# Designing a minibinder for a receiver domain, change by change

The target is a cyclic-phosphate processing receiver domain-containing protein from Coprobacillaceae; the sequence shown may be one domain of it.

Target: YYVCLGAAGGKEWKVNMKLFVDDVRDPVGEGFTVVRQYKQAVLLLDLLEFDFISLDYDIQDGYTGLDILKYMSDNNKYPKSQLNIHSTHSIGSVAMYKYAKEHFPHNIRITQNTIR

Starting design, a 68-residue minibinder: QEHEEEEEEEEEEEEMMLRVQVLQRIRAKAIVALLDEYDKNGGDSPAAKRKFKRSLKRVIREVQAMLQ

Computed backbone of the complex, before any changes:
Amino acid sequence: YYVCLGAAGGKEWKVNMKLFVDDVRDPVGEGFTVVRQYKQAVLLLDLLEFDFISLDYDIQDGYTGLDILKYMSDNNKYPKSQLNIHSTHSIGSVAMYKYAKEHFPHNIRITQNTIR
Amino acid sequence: QEHEEEEEEEEEEEEMMLRVQVLQRIRAKAIVALLDEYDKNGGDSPAAKRKFKRSLKRVIREVQAMLQ
Repeated sequence: YYVCLGAAGGKEWKVNMKLFVDDVRDPVGEGFTVVRQYKQAVLLLDLLEFDFISLDYDIQDGYTGLDILKYMSDNNKYPKSQLNIHSTHSIGSVAMYKYAKEHFPHNIRITQNTIR
Repeated sequence: QEHEEEEEEEEEEEEMMLRVQVLQRIRAKAIVALLDEYDKNGGDSPAAKRKFKRSLKRVIREVQAMLQ
């Protein structure tokens, strides 16, 4: 969410859109839309604009978070502010980070915060 | 007196932040419920996708209206 603080006017509030994709775990933070499957993640990415997206590496049905990143770059479906990689998978999380840094617009912050 | 106005502003801002958090949770649960319904109804059919899109737009509008 954000607050627009005007000296002469009132505040304008938004309810930020946050996506968390993980086959098992839930986010520590509040307000995430939590999905467990690749197909659900890409359906939402097609139809919604998210401010913040947090991805695991291991996803159900043989998909990974890297597959989701490829979908995002192939279809120009990016978060407005930040992509986080919350996976503790050593090889997978590094691959995801490298992919995102190489293919995502530079204005998008890319982080590897495993606390989520 | 000026300190009282600042305290009232801080309380109003905190209340609004809490309302936004509640609305985020309500919206998130509604979206997940729509996804589950979509999967049950055969998923990828054009009719199911149109219904999903319509319902999703309604959820977004309703949550925004509750904020005001």

All structures here are modelled, and each effect comes from comparing the interface scores a structure prediction model gives before and after a change; nothing is measured.

## Trial 1: R25D, A28P, I31Q

Three neighbours on the binder's helix 1 change together in the starting design, which is the first working design. R25 forms a salt bridge with the target's E30, A28 rests on T33, and I31 sits against T33 and L44. What do R25D, A28P and I31Q do?

The variant is predicted to bind much worse, so the starting design stays. The model no longer settles on a placement for the binder, and no new contacts can be read. A likely reason is that D25 would put a negative charge near the acidic E30, though the proline and the polar Q31 could be equally to blame.

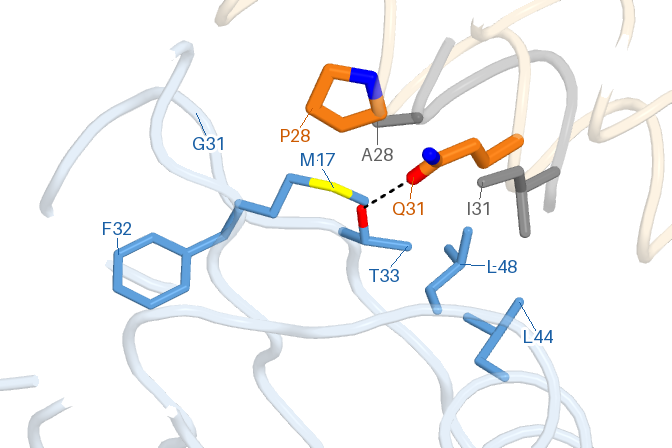
Close-up of I31Q and A28P near the target's M17, G31, F32, T33, L44 and L48, with the old side chains gray, the new ones orange and the target's residues blue. These views use one predicted model apiece and draw its polar contacts as dashes; the text goes by what most predictions agree on, which may be fewer bonds.

## Trial 2: E13S, R27D, L35R

On helix 1, E13 pairs with the target's K11 and also touches W13. R27 hydrogen-bonds to the backbone of V15 and N16 and lies along V15 and M17, while L35 covers Q40 and L44. How does the design fare with E13S, R27D and L35R?

It is predicted to bind much worse, and none of the three is kept. Again the binder has no dependable position in the model. One plausible cause is L35R, which puts a charge where a greasy side chain met L44, but the trial can't separate it from its partners.

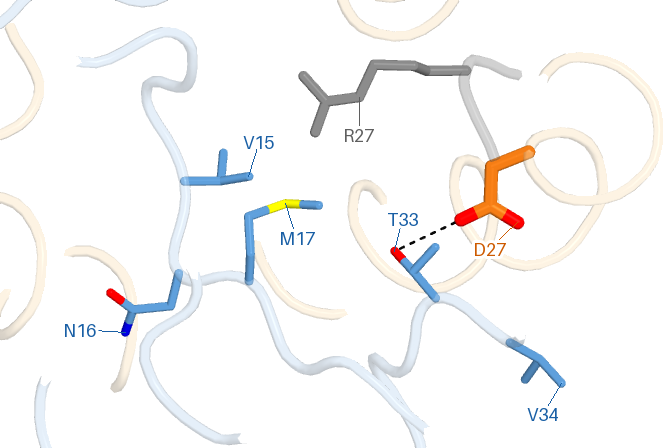
Close-up of R27D with the target's V15, N16, M17, T33 and V34.

## Trial 3: E13F, A28I, L35Q

The same E13 and L35 change again, this time alongside A28, the small residue against the target's T33. If E13F swaps a charge for an aromatic ring, A28I adds bulk and L35Q brings in polarity, what follows?

Binding is predicted to be much worse, and the working design is unchanged. The modelled complex loses its definition, so there are no new contacts to compare. Perhaps the larger I28 crowds a spot that suited alanine, or Q35 is too polar beside L44; the result fits either.

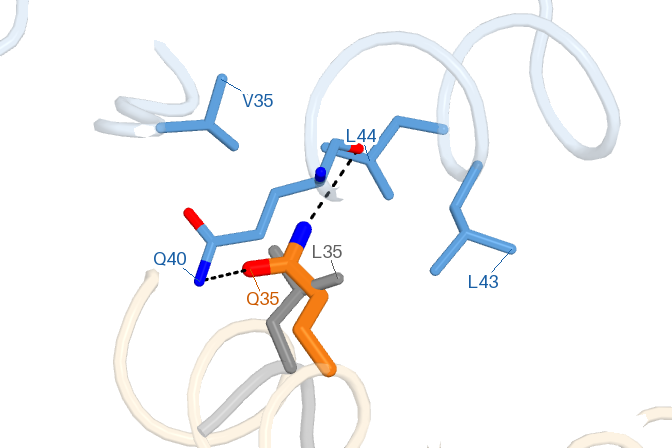
Close-up of L35Q with the target's V35, Q40, L43 and L44.

## Trial 4: K49P, L56M, V63L

Attention moves to helix 2. K49 only grazes the target's L43, L56 sits on L47 and L48, and V63 has no lasting contact. What comes of K49P, L56M and V63L together?

This variant, too, is predicted to bind much worse, and it is set aside. The model gives no trustworthy placement. K49P is a reasonable suspect, since proline tends to disrupt a helix, whereas the other two changes keep their side chains hydrophobic.

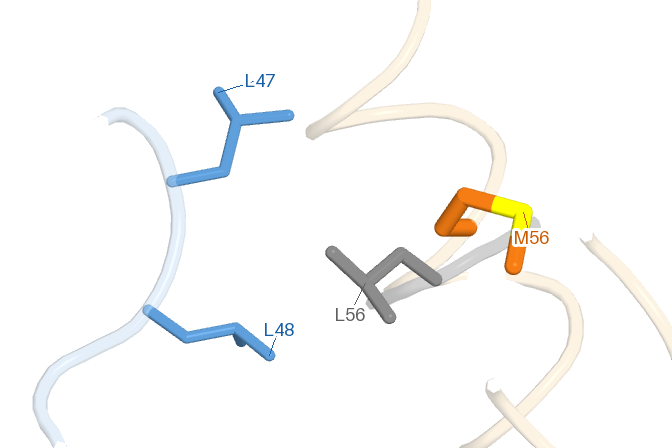
Close-up of L56M, laid onto the earlier design's pose, with the target's L47 and L48.

## Trial 5: F52L, K57D

F52, on helix 2, lies against the target's L43 and L47. K57, one turn or so further along, has no steady partner. Does trading the ring for a leucine, F52L, and reversing a charge, K57D, matter?

The pair is predicted to bind better, and both changes enter the working design. L52 still covers L43 and L47, and D57 comes only lightly near L48. Elsewhere, L35 and K49 now reach L43, and the binder's D36 hydrogen-bonds to the target's Q40. Leucine may simply suit this leucine-rich patch better than a bulky ring, but the two changes aren't tested apart.

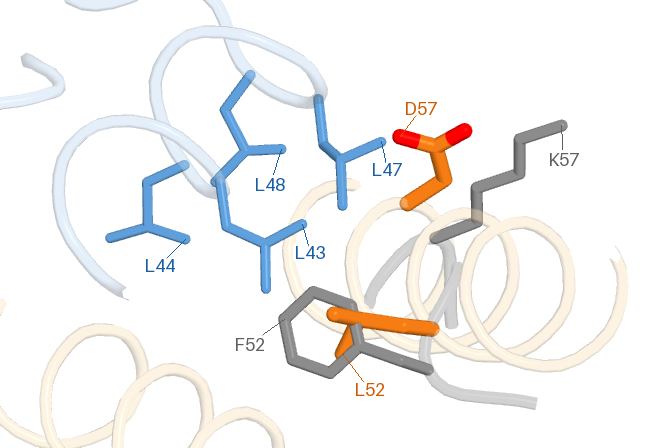
Close-up of F52L and K57D with the target's L43, L44, L47 and L48.

## Trial 6: E13F, Q24E

In the new working design, E13 pairs with the target's K11. Q24, in the middle of helix 1, touches V15 and G31 and hydrogen-bonds to N16's backbone. What happens with E13F and Q24E?

There is no clear change in predicted binding, so neither is adopted. F13 stacks up against W13 in place of the salt bridge, and E24 turns to Y1 and V15, hydrogen-bonding to Y1. The binder's V20 and R27 each lose a contact with V15. Gains and losses may roughly cancel.

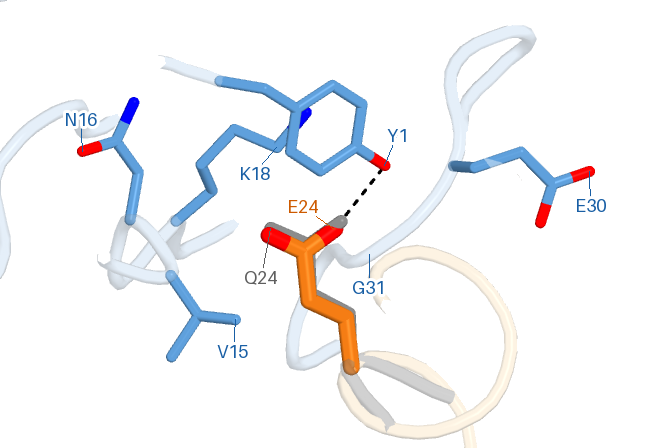
Close-up of Q24E with the target's Y1, V15, N16, K18, E30 and G31.

## Trial 7: Q21R, I31V, L35F

All three positions are on helix 1. Q21 touches the target's Y1, I31 fills in against T33 and L44, and L35 covers Q40, L43 and L44. What is the effect of Q21R, I31V and L35F?

The design is predicted to bind much worse, and the working design stands. R21 finds no steady partner and V31 only brushes T33, while F35 keeps every contact L35 had. Salt bridges from D39 to the target's K39 and from K49 to D46 also vanish. The shorter valine, reaching less of the hydrophobic surface, may be part of the cause.

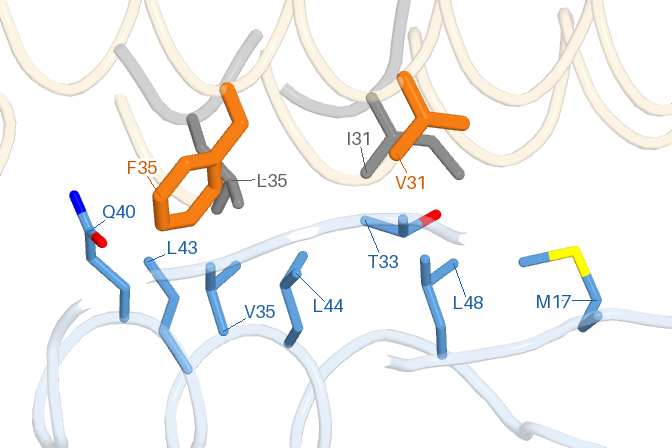
Close-up of L35F and I31V with the target's M17, T33, V35, Q40, L43, L44 and L48.

## Trial 8: Q24E, D39E

Q24E returns, now with D39E near the end of helix 1. The binder's D39 forms a salt bridge with the target's K39 and a hydrogen bond to Q40. Does a negative charge at 24, with a longer acid at 39, shift the prediction?

Hardly: predicted binding is about level, and the changes aren't carried forward. E24 keeps its hydrogen bond to N16's backbone and gains a salt bridge with K18, as opposite charges would suggest. E39 keeps Q40 but gives up K39, which may offset that gain.

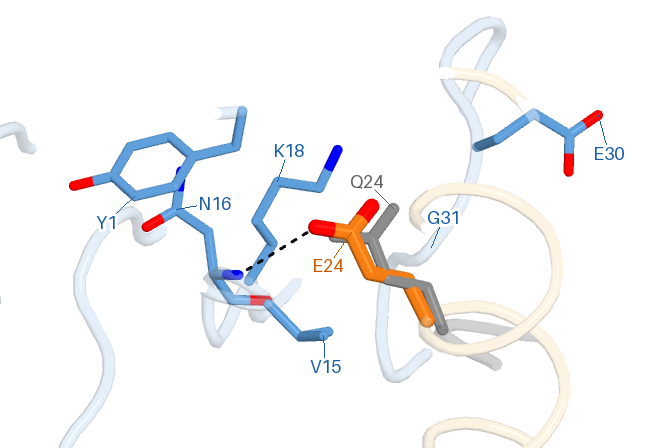
Close-up of Q24E with the target's Y1, V15, N16, K18, E30 and G31.

## Trial 9: V20A, D39Q, Q64D

V20 on helix 1 touches the target's Y1 and V15. D39 pairs with K39 and Q40, and Q64, late in helix 2, hydrogen-bonds to W13's backbone. What do V20A, D39Q and Q64D do to them?

The prediction stays much the same, and the working design is kept. A20 reaches nothing steadily, Q39 hydrogen-bonds to Q37 and Q40, and D64 rests on V15. Several contacts from Q24 and R27 disappear as well. The contacts alone would suggest a loss, so they don't explain this even result.

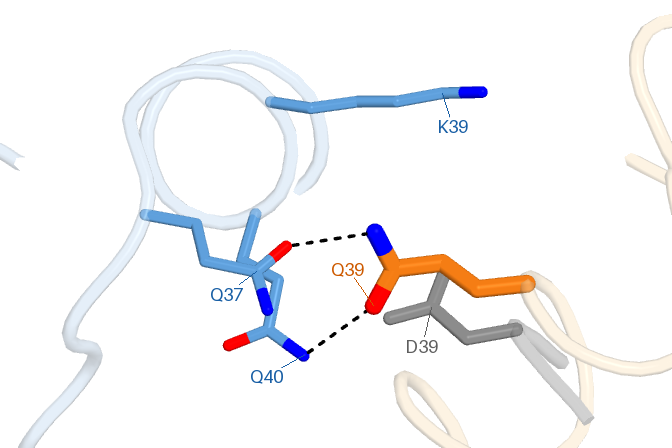
Close-up of D39Q with the target's Q37, K39 and Q40.

## Trial 10: E15R, D39E

E15 on helix 1 has no steady contact with the target, while D39 has its salt bridge with K39 and hydrogen bond to Q40. What if E15R reverses the charge at the first and D39E lengthens the second?

Predicted binding is essentially unmoved, and neither change is taken up. R15 is as idle as E15 was, and E39 again keeps Q40 without K39. A position that doesn't meet the target probably has little to lose, even when its charge flips.

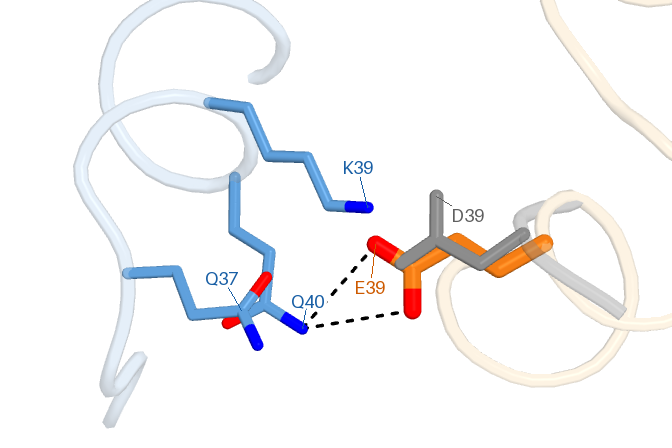
Close-up of D39E with the target's Q37, K39 and Q40.

## Trial 11: M17H, Q24N, D39E

The binder's M17 lies against the target's Y1 and W13. Q24 has V15, G31 and the backbone of N16, and D39 has K39 and Q40. How do M17H, Q24N and D39E perform as a set?

The set is predicted to bind about as well as the working design, which remains in place. H17 holds on to W13 but not Y1, N24 merely skims its former partners, and E39 retains Q40. Asparagine's shorter side chain probably explains the weaker contact at 24, though not why the overall prediction holds steady.

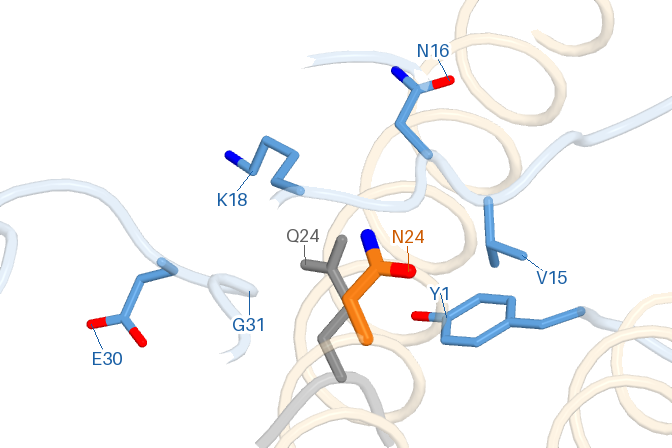
Close-up of Q24N with the target's Y1, V15, N16, K18, E30 and G31.

## Trial 12: R27M, L35F, L67M

R27 makes hydrogen bonds to the backbone of V15 and N16 and also lies on V15 and M17. L35 covers Q40, L43 and L44, and L67, at the far end of helix 2, touches W13 and V15. What do R27M, L35F and L67M bring?

They are predicted to bind worse and go no further. M27, F35 and M67 all keep their hydrophobic neighbours, but M27 makes no hydrogen bonds. That fits methionine's nonpolar side chain and may account for some of the drop; the other two changes can't be cleared.

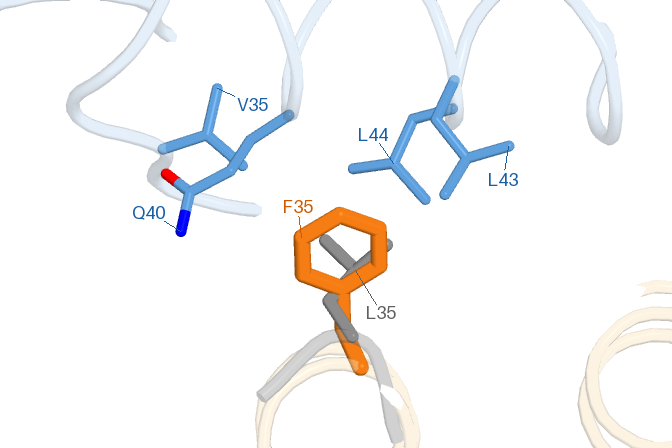
Close-up of L35F with the target's V35, Q40, L43 and L44.

## Trial 13: E13F, M17R

Both changes sit on the stretch of helix 1 that faces the target's W13. E13 pairs with K11, and the binder's M17 touches Y1 and W13. Can E13F and M17R stand in for them?

Predicted binding shows no real difference, and the working design keeps its E13 and M17. F13 lies on W13, aromatic against aromatic, while R17 keeps Y1 and lets go of W13. One side chain may be covering for the other.

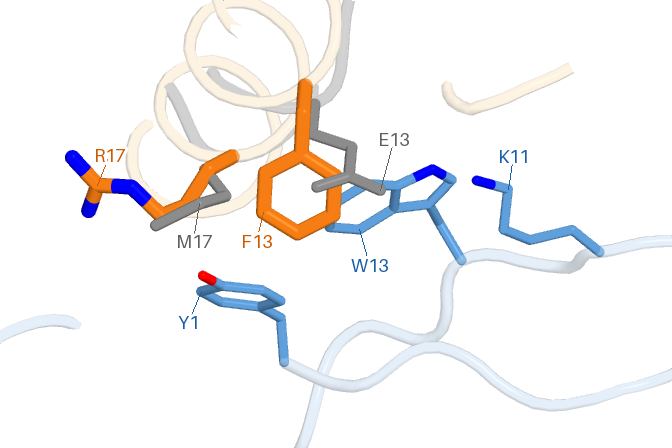
Close-up of E13F and M17R with the target's Y1, K11 and W13.

## Trial 14: M16Y, K53V, I60W

M16 on helix 1 rests on the target's W13. On helix 2, K53 touches L47 and hydrogen-bonds to its backbone, and I60 meets L48. What follows from M16Y, K53V and I60W?

The variant is predicted to bind much worse and is dropped. Y16 barely meets W13, and V53 keeps L47 but not the hydrogen bond. W60 spreads over Y2, M17 and L48, yet K49 loses both L43 and D46. The large tryptophan may disturb the fit of helix 2, despite its own added contacts.

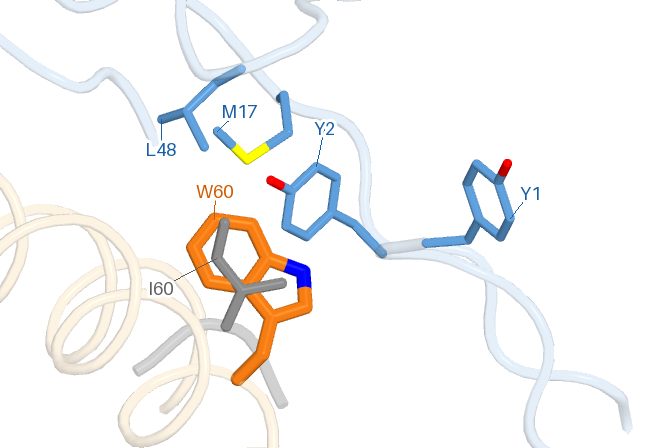
Close-up of I60W with the target's Y1, Y2, M17 and L48.

## Trial 15: L35F, L52Q, K53N

L35 covers the target's Q40, L43 and L44 from helix 1. From helix 2, L52 covers L43 and L47, and K53 contacts L47 and its backbone. What becomes of this region with L35F, L52Q and K53N?

Binding is predicted to be much worse, and L35, L52 and K53 all stay. The binder's placement is no longer reliable in the model. L52Q is a likely contributor, because it sets a polar group against two leucines, but it isn't tested alone.

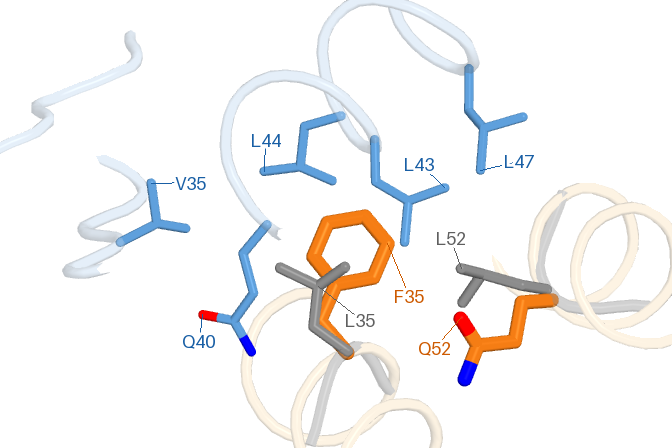
Close-up of L35F and L52Q, laid onto the earlier design's pose, with the target's V35, Q40, L43, L44 and L47.

## Trial 16: R27T, L35P, K49R

R27 and L35 have the partners already described, and K49 touches L43 and L47 while forming a salt bridge with the target's D46. What is the result of R27T, L35P and K49R?

It is predicted to bind much worse, so nothing carries over. T27 only grazes V15 and M17, P35 keeps just L44, and R49 preserves the salt bridge. Proline within helix 1 is a natural suspect, as it tends to break the helix that presents these side chains.

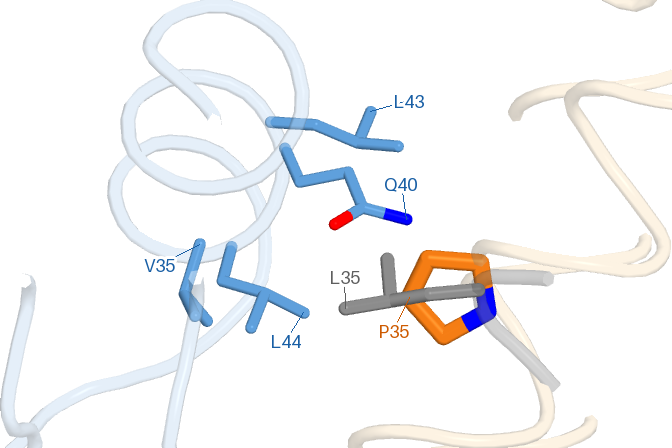
Close-up of L35P with the target's V35, Q40, L43 and L44.

## Trial 17: Q24E, R27Q, D39E

This is trial 8's pair, Q24E and D39E, with R27Q added. Q24 and R27 both hydrogen-bond to N16's backbone, R27 also reaches V15's, and D39 pairs with K39 and Q40. Does the extra change make a difference?

The trio is predicted to bind better, and all three changes join the working design. E24 gains a salt bridge with K18, Q27 keeps N16's backbone and M17, and E39 keeps Q40. Since the pair without R27Q shows no clear change, the glutamine appears to matter in this setting. It may help that Q27 is uncharged yet can still hydrogen-bond.

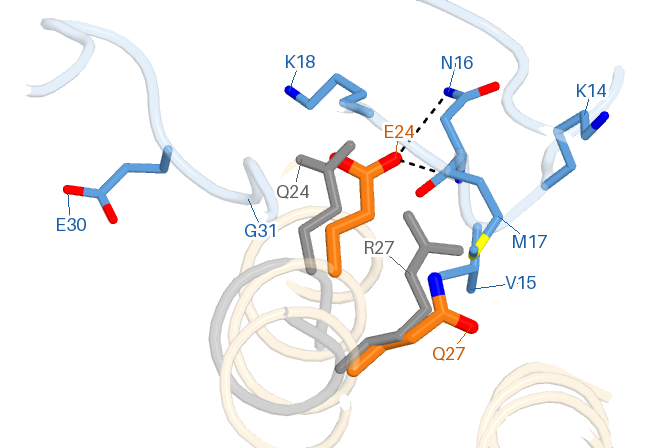
Close-up of Q24E and R27Q with the target's K14, V15, N16, M17, K18, E30 and G31.

## Trial 18: M17R, K49R

The binder's M17 now touches only the target's W13, and K49 has L43, L47 and the salt bridge with D46. What do two arginines, M17R and K49R, do here?

Predicted binding is about equal, and the working design isn't altered. R17 still lies on W13, and R49 keeps D46 and L47 but loses L43. Keeping the positive charge at 49 probably preserves what matters most there.

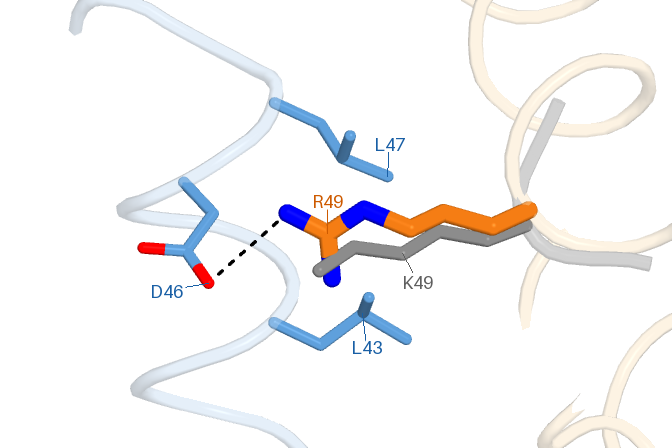
Close-up of K49R with the target's L43, D46 and L47.

## Trial 19: V20E, E24V

V20 rests on the target's W13. One turn along helix 1, E24 touches V15, hydrogen-bonds to N16 and pairs with K18. What if the two kinds of side chain trade places, with V20E and E24V?

The swap is predicted to bind worse and is rejected. E20 has no steady contact, and V24 touches only G31. E13 and M17 also lose their contacts nearby. Valine can't replace the charge that met K18, which probably contributes, though V20E may share the blame.

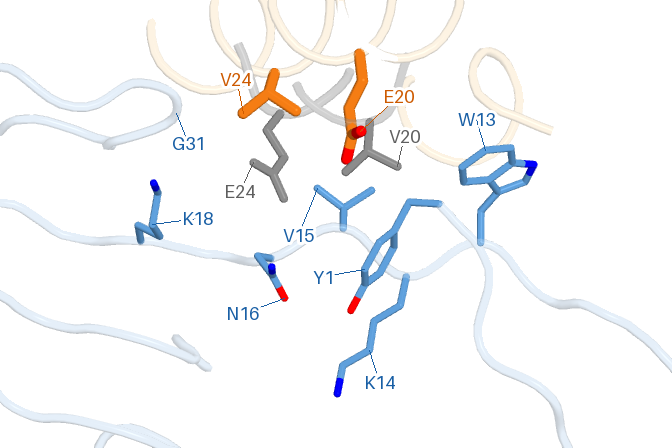
Close-up of E24V and V20E with the target's Y1, W13, K14, V15, N16, K18 and G31.

## The final design

The best design overall is the one from trial 17, which carries F52L, K57D, Q24E, R27Q and D39E and is predicted to bind better than the start.

Final design: QEHEEEEEEEEEEEEMMLRVQVLERIQAKAIVALLDEYEKNGGDSPAAKRKLKRSLDRVIREVQAMLQ

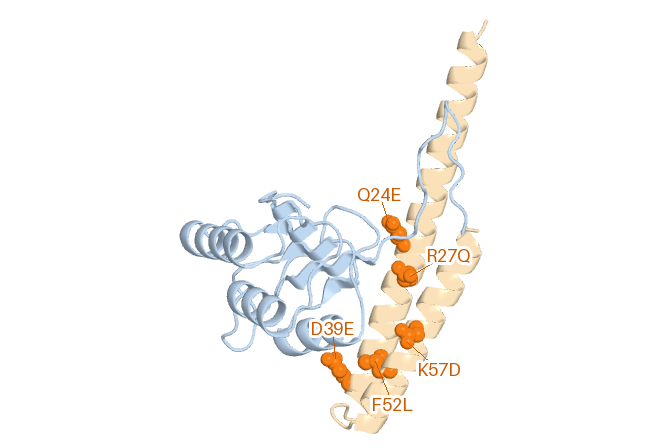
The whole final complex, with the target pale blue, the binder pale orange and the side chains that differ from the start shown as orange spheres.

## What this target wants from a binder

The predictions favor a hydrophobic core. From the binder, I31, L35, L52 and L56 cover the target's T33, L43, L44, L47 and L48. Leucine at 52 sits in a better-predicted design than phenylalanine, though it arrived with K57D. Every change at 31 or 35 falls in a losing set, even L35F, which keeps its contacts; none is tested alone, so the case for leaving them is strong but not proven.

Around that core, polar side chains work best when matched to a partner. Position 24 suits glutamate, facing K18 and N16, and 27 suits glutamine, which is uncharged but can reach N16's backbone. At 49, a positive charge facing D46 seems sensible, and arginine does about as well as lysine. R25 opposite E30 follows the same logic, but its only test is mixed with others.

Some positions are forgiving. E13F, M17R and D39E each appear in sets with no clear change, so the edge near W13 and the contact with K39 leave room for choice.

The predictions advise against proline within the helices, polar or charged side chains facing the leucines, and extra bulk at 28 or 60. Each of these warnings comes from combined changes, so each is a sound first guess to test singly.